Nanobody design against a PaaI family thioesterase

The target is a PaaI family thioesterase from Coriobacteriia: MREDATLEEVQKKFANDHFASDVVGVRIVEASKGHAICELDVEDRLRNEKGGIMGGAIFTLADFAIVAASAIGQEASVSVNINIEFMSATKGDKLIAEASVDKEGRHLAFYNCFVKDSLGRPIARVTATVMHVA

The starting nanobody binder, numbered sequentially along its chain: EVQLVESGGGLVQPGGSLRLSCTTSTSGVIIFLNGWYRQAPGKQRELVASILRHGTTRYADSMKGRFTISRDNARNTVFLEMNNLTTEDTAVYYCNALARPGDPLVDYYWGQGTQVTVSS

A model of the two together, with the target as the first chain:
């Protein structure tokens, strides 16, 4: 994706990720090279039988933010490793993921992503290694 | 700290219109998203509309062209134009912002709310 891609172009491209966009419901709020903010509405369909938000939904939110941030200014990339630590239960009505590049190399990039809820609770922390394949 | 002040609420008859305003008093803050929410007595707070920094809008299905969100970036003010109001629109209306005032992470900030009452 071009380094100077607009938010609308990023949103249109990633709307084709139907699992993240349509099934889970992740939205891109901001995206630029090495940085992205995504949000997710907390809805009952995302809850497990105990009432907690499924870890997979939180993971998808964070992964989508990392993918959006790492795709800008890169021809093709793949995630090699993603680690997530779930710190607190979600209590707010929204989740926010903010992804930031820690180190951009020629072949590998290293990302962090923090997930908070709309009450400011620290929900998850994520680290990722992204490989540039082209 | 991000501070949000709503105004424009009040009492209106069915079929009437109101314009809500929400001003961010903190200068120099980047606001990525503004939203309007409402909460009727005994109900959960629900999204009415939201607008991204770059102008993309989102509306709850039940608002169906009656409500319009807009933003004046020069004044750090977001508006909600509400037309053809019914008693079902009676609620406290809240604005919010997703912003980064000095913390490395974004967060949501909420106003105190403004009452809208639609009654004969």
């Amino acid at each position: 994706m071009r380094e100077d891609a607009t938010l609308e172009e990023v949103q249109k491209k990633f709307a084709n990720d139907h699992f993240a966009s349509d099934v889970v419901g992740v939205r891109i709020v901001e995206a630029s090279k090495g940085h992205a903010i995504c949000e997710l509405d907390v809805e009952d369909r995302l809850r497990n039988e105990k009432g907690g938000i499924m870890g997979g939904a939180i993971f998808t939110l964070a992964d989508f933010a990392i993918v959006a941030a790492s795709a800008i200014g890169q021809e093709a990339s793949v995630s090699v490793n993603i680690n997530i630590e779930f710190m607190s239960a979600t209590k707010g009505d929204k989740l926010i993921a903010e992804a930031s590049v820690d180190k951009e190399g020629r072949h590998l990039a290293f990302y962090n992503c923090f997930v908070k809820d709309s009450l400011g609770r620290p929900i998850a922390r994520v680290t990722a290694t992204v490989m540039h394949v082209a | 700290e991000v501070q949000l002040v709503e105004s424009g609420g009040g009492l209106v008859q069915p079929g009437g219109s109101l314009r809500l305003s929400c001003t961010t008093s903190t200068s120099g803050v980047i606001i990525f998203l503004n939203g309007w929410y409402r909460q009727a007595p005994g109900k959960q707070r629900e999204l009415v509309a939201s607008i991204l920094r770059h102008g993309t809008t989102r509306y709850a299905d039940s608002m169906k062209g009656r409500f319009t969100i807009s933003r004046d970036n020069a004044r750090n003010t977001v508006f909600l134009e509400m037309n053809n109001l019914t008693t079902e629109d009676t609620a406290v209306y809240y604005c919010n912002a997703l912003a980064r005032p000095g913390d490395p992470l974004v967060d949501y900030y909420w106003g105190q709310g403004t009452q809208v009452t639609v009654s004969s």

All structures and binding effects here are computed predictions rather than measurements.

1. Would I regret ordering the starting binder with L33Q and T57L? Prediction: no, binding improves. In CDR1, L33 only grazes target V29 and E39, whereas Q33 hydrogen-bonds to E39, a likely benefit of placing an amide beside a carboxylate. Binder position 57 in CDR2 makes no lasting contact either way, and framework Y37 loses its hydrogen bond to target K94. This mutant becomes the working design.

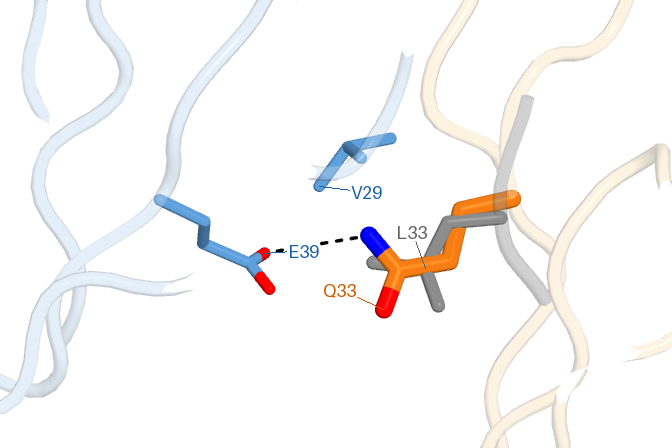
L33Q near target V29 and E39, with the old side chain gray, the new one orange and target residues blue. In every panel, a dashed line is a polar contact in that particular model; the description keeps to bonds found in a majority of the models.

2. Is the F32L, R58G mutant expected to keep, gain or lose binding? Prediction: a heavy loss, with no reliable bound structure. F32 in CDR1 rests against target E30 and I37, while R58 in CDR2 lies along target R27 and forms a salt bridge with D41. Smaller side chains probably give up too much contact. The working design stays.

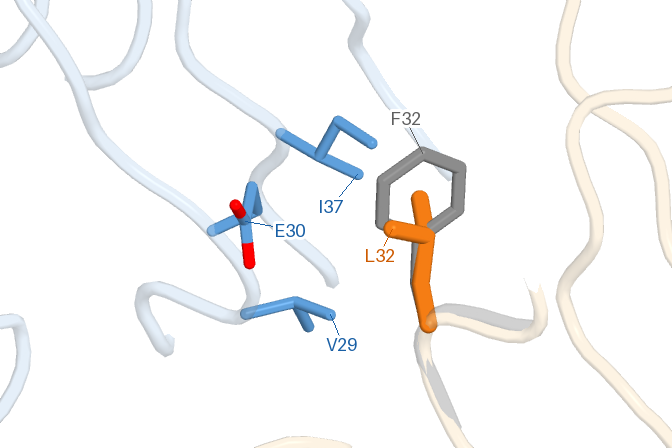
F32L, overlaid on the earlier pose, with target V29, E30 and I37.

3. Would P104E with D107S count as affinity-maturing in the model? Prediction: yes, affinity rises. In CDR3, P104 only brushes target E98, and E104 has no stable partner. S107 replaces the aspartate's salt bridge to target K116 with a hydrogen bond. Binder Y37 regains its bond to target K94, and binder L98 reaches target V29. The loop may settle differently, but neither swap can be credited alone. Both enter the working design.

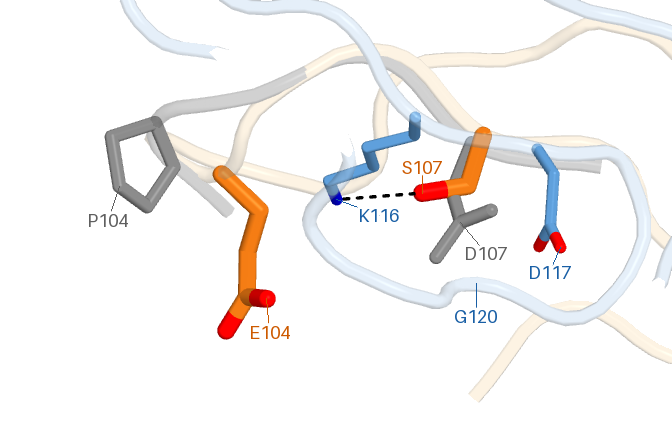
D107S and P104E with target K116, D117 and G120.

4. How would you classify T56N with L98H: expected to enhance affinity, reduce it or leave it alone? Prediction: strongly affinity-reducing, and the complex cannot be modelled dependably. T56 in CDR2 hardly meets target Q11, but L98 in CDR3 sits against target V29 and I96. A polar ring plausibly suits those hydrophobic neighbors poorly. Neither swap is kept.

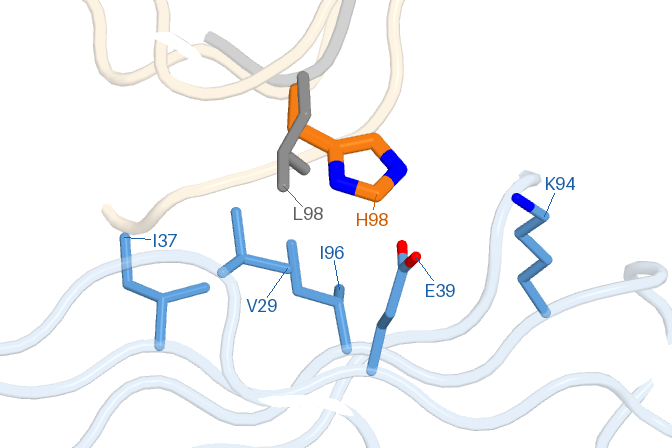
L98H among target V29, I37, E39, K94 and I96.

5. Which word fits the predicted binding with L52T and S107D, stronger or weaker? Prediction: stronger. In CDR2, the smaller T52 preserves leucine's contact with target V29, and D107 restores the salt bridge to target K116. Binder F32 now reaches target H35, binder Q33 meets target V29, and binder T56 hydrogen-bonds to target Q11, although the Y37 bond disappears again. Threonine may let the neighboring loops sit closer. Both swaps join the working design.

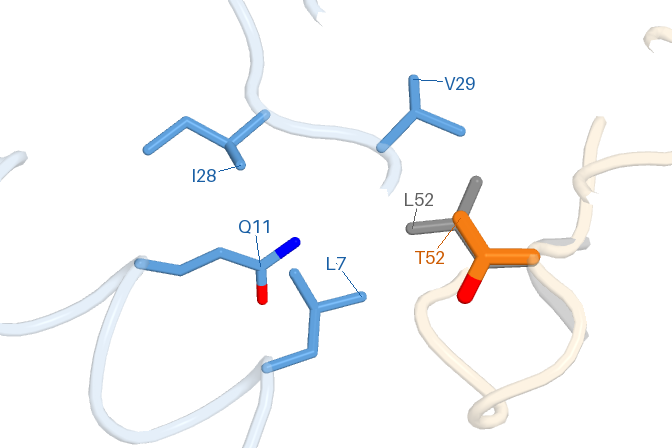
L52T with target L7, Q11, I28 and V29.

6. Where does the V106R, Y108H mutant stand relative to the working design? Prediction: far behind, without a trustworthy pose. In CDR3, V106 fits against target I37 and E98, and its backbone hydrogen-bonds to the latter. Y108 bonds to target E39 and covers K94, I96 and S118. Arginine may be too bulky for valine's place, and histidine too short for tyrosine's. Both are dropped.

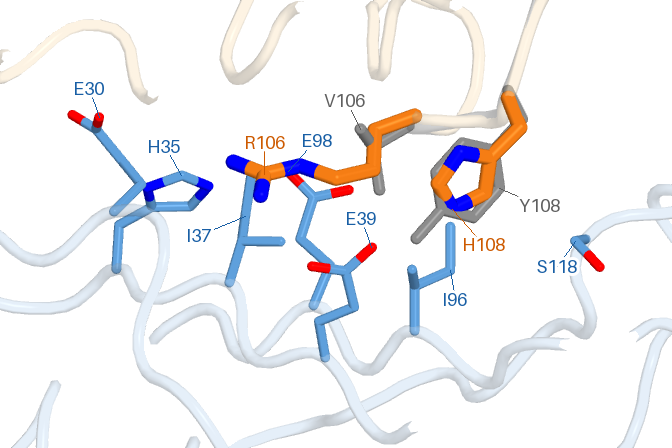
V106R and Y108H, overlaid on the earlier pose, with target I37, E39, I96 and E98.

7. Is H54Y with R58E an order I would regret? Prediction: probably, as binding gets much worse. In CDR2, Y54 retains histidine's contact with target L7 and hydrogen bond to E30. E58 turns a like-charge encounter with target R27 into a salt bridge, but forfeits the bridge to target D41. Binder T52 also leaves target V29, and binder T56 releases target Q11. Relieving a repulsion apparently cannot offset these losses, and the working design stands.

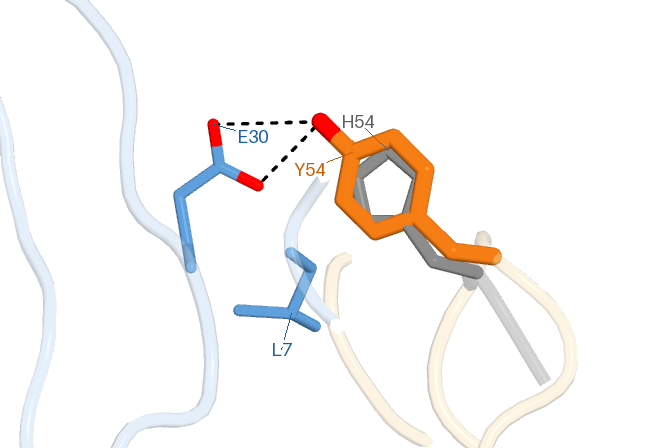
H54Y beside target L7 and E30.

8. Should we expect the L98K, L105R mutant to keep, gain or lose binding? Prediction: it loses a great deal, and no convincing complex emerges. These CDR3 leucines lie against target I96 and F114, respectively. Charged replacements probably pay for shedding water beside such nonpolar partners. Neither is carried forward.

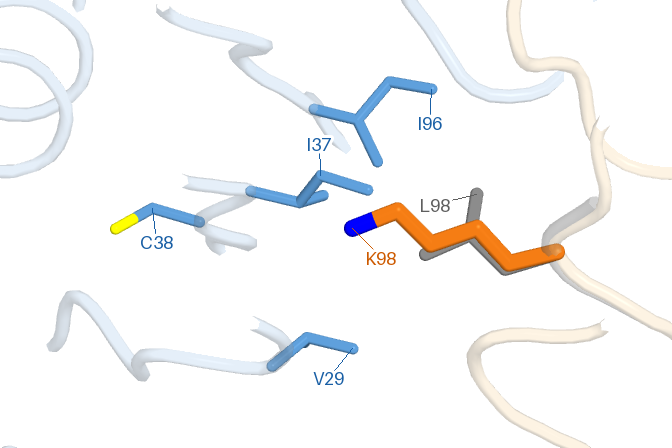
L98K, overlaid on the earlier pose, with target V29, I37, C38 and I96.

9. Would R100D with Y108F be expected to mature affinity? Prediction: no, it erodes affinity severely and leaves the pose uncertain. R100 in CDR3 hydrogen-bonds to target H35 and pairs with target E98, which an aspartate would tend to repel. F108 retains the ring but lacks the hydroxyl that can bond to target E39. Either change could be responsible, and both are discarded.

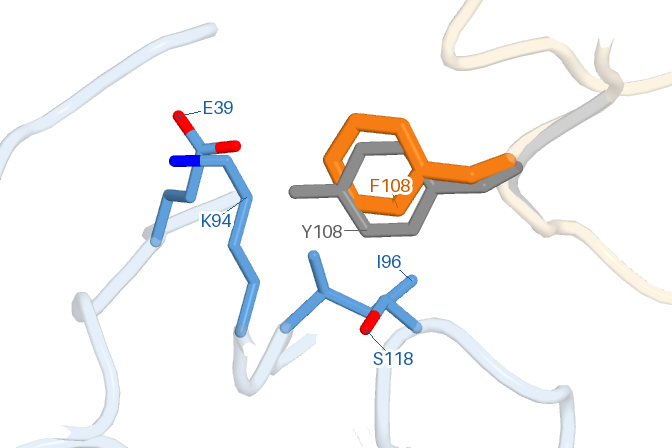
Y108F, overlaid on the earlier pose, with target E39, K94, I96 and S118.

10. Would you class the modelled effect of R58V with Y108D as enhancing, reducing or neutral? Prediction: sharply affinity-reducing, with no dependable placement on the target. Valine cannot reproduce arginine's salt bridge to target D41. Aspartate removes the ring covering target I96 and would bring negative charge near target E39. The working design is unchanged.

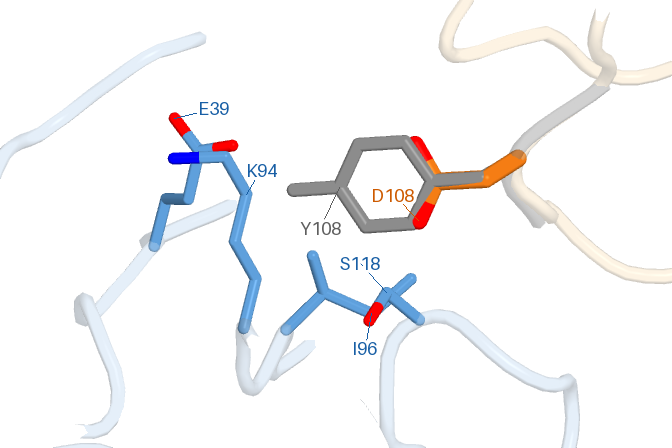
Y108D, overlaid on the earlier pose, near target E39, K94, I96 and S118.

11. Is predicted binding stronger or weaker with Q33L and R58F? Prediction: weaker. L33 still touches target V29 but cannot bond to E39, and F58 lies against target R27 and V29 without bridging to D41. Binder F32 and R100 both let go of target H35. Gains elsewhere, including the bond from binder Y37 to target K94, seem not to repay the lost polar contacts. The mutant is set aside.

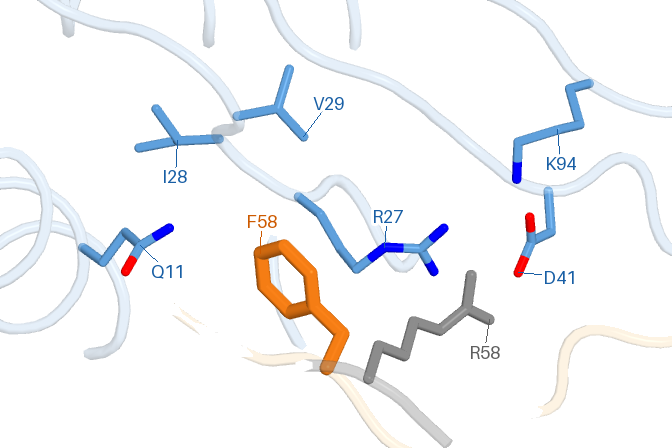
R58F with target R27, V29, D41 and K94.

12. How does the Q33E, R100S mutant compare with the working design? Prediction: it falls far behind, and its position on the target is unresolved. Glutamate would put a negative charge where glutamine bonds to target E39, while serine cannot replace arginine's salt bridge with target E98. Both plausibly spoil the match to these acidic residues, and neither is retained.

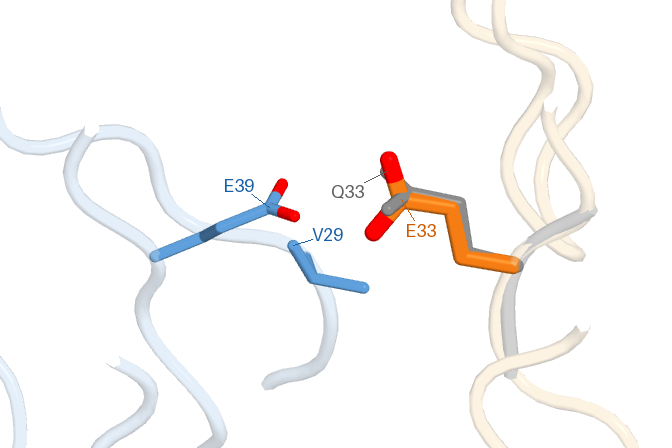
Q33E, overlaid on the earlier pose, with target V29 and E39.

13. Would ordering L105I with Y108D be cause for regret? Prediction: probably, since binding drops steeply and no credible pose is found. Isoleucine remains hydrophobic, though its branching could alter the fit against target F114. Aspartate again removes tyrosine's broad contact around target I96 and is the likelier cause, since it also appears in mutant 10. The working design holds.

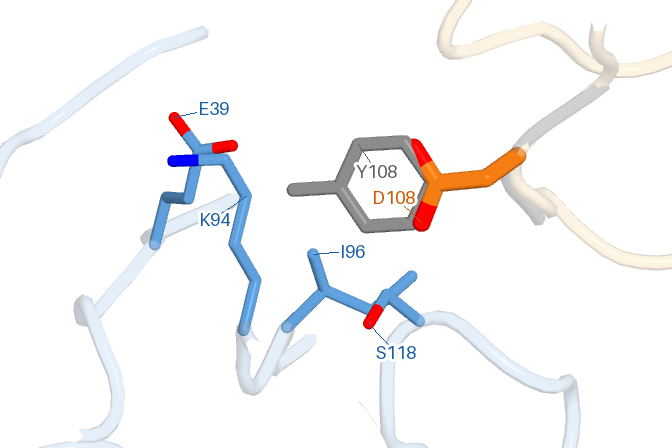
Y108D, superimposed on the earlier pose, beside target E39, K94, I96 and S118.

14. Is the T56I, L105Y mutant likely to keep, gain or lose binding? Prediction: it loses binding. I56 exchanges threonine's hydrogen bond to target Q11 for contact with target L7 and E8, while Y105 meets target F114 just as leucine does. The missing bond may matter, and the larger ring finds no additional partner. Neither swap is adopted.

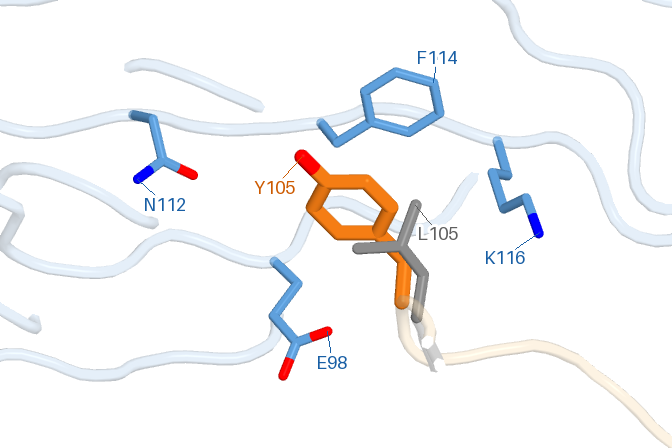
L105Y with target E98, N112, F114 and K116.

15. Does the model treat F32P with T52I as affinity-maturing? Prediction: no, affinity falls greatly. P32 only skims the target surface where phenylalanine covers E30, H35 and I37, and I52 loses firm contact with target V29. Binder Q33 also slips off V29, binder H54 loses its bond to target E30, and framework R45 loses its salt bridge to target D93. Such scattered losses suggest the whole binder shifts. Both swaps are left out.

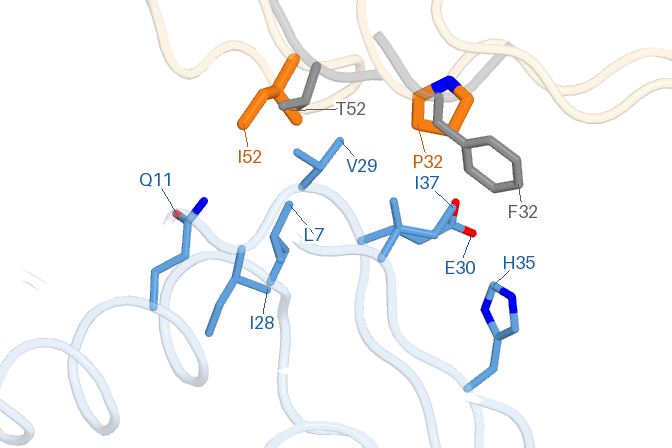
F32P and T52I with target L7, V29, E30, H35 and I37.

16. Does L98F with D107E classify as enhancing, reducing or neutral for computed affinity? Prediction: strongly reducing, with no well-defined complex. Both swaps preserve chemical character but add size, one against target I96 and the other at the salt bridge to target K116. Crowding is a plausible explanation, though no modelled contacts confirm it. The working design remains.

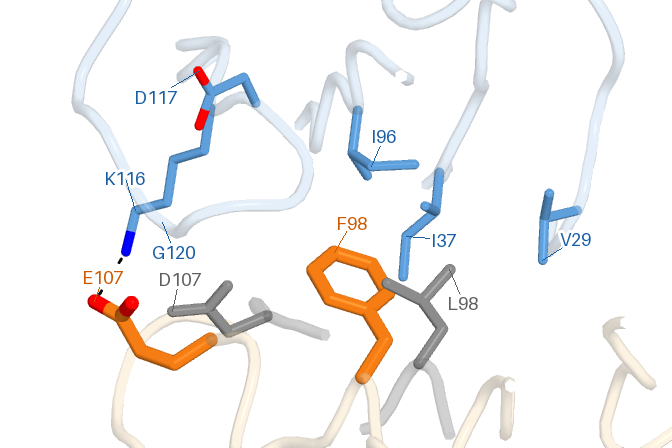
L98F and D107E with target V29, I37, I96 and K116.

The best design overall is mutant 5, which carries L33Q, L52T, T57L and P104E, with D107 restored. It is predicted to bind far better than the starting nanobody, and its interface is modelled with moderate confidence.

Its sequence is: EVQLVESGGGLVQPGGSLRLSCTTSTSGVIIFQNGWYRQAPGKQRELVASITRHGTLRYADSMKGRFTISRDNARNTVFLEMNNLTTEDTAVYYCNALARPGDELVDYYWGQGTQVTVSS

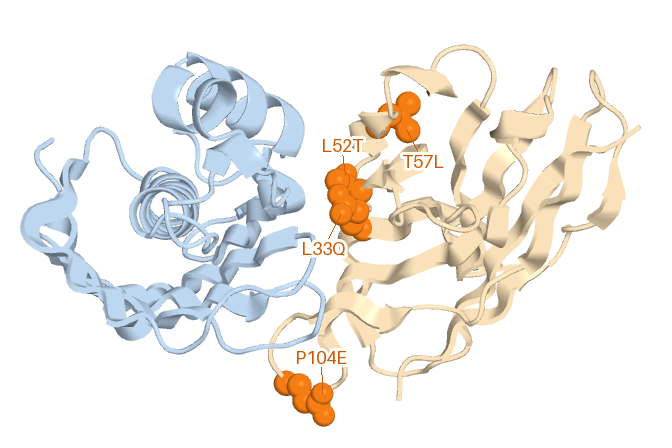
The final complex, with the target pale blue, the binder pale orange and side chains that differ from the start as orange spheres.

What does this target want from a binder? The predictions favor close-fitting nonpolar side chains on its strands: binder F32 and V106 against target I37, L98 against target I96, and L105 against target F114. Binder Y108 supplies both a ring over target I96 and a hydroxyl for E39, while compact T52 suits target V29.

They also favor matched polar partners. Binder Q33 bonds to target E39, and binder H54 and T56 bond to the target's helix-side patch at E30 and Q11. Binder arginines 45, 53, 58 and 100 pair with target D93, E30, D41 and E98, respectively. Binder D107 pairs with target K116, although serine is tolerated there.

Because swaps come in pairs, individual preferences remain inferences. Still, the predictions argue against shrinking binder F32, putting polar or bulkier residues at 98, placing acids at 33, 100 or 108, and replacing Y108 or R58, despite the positive charges near that arginine.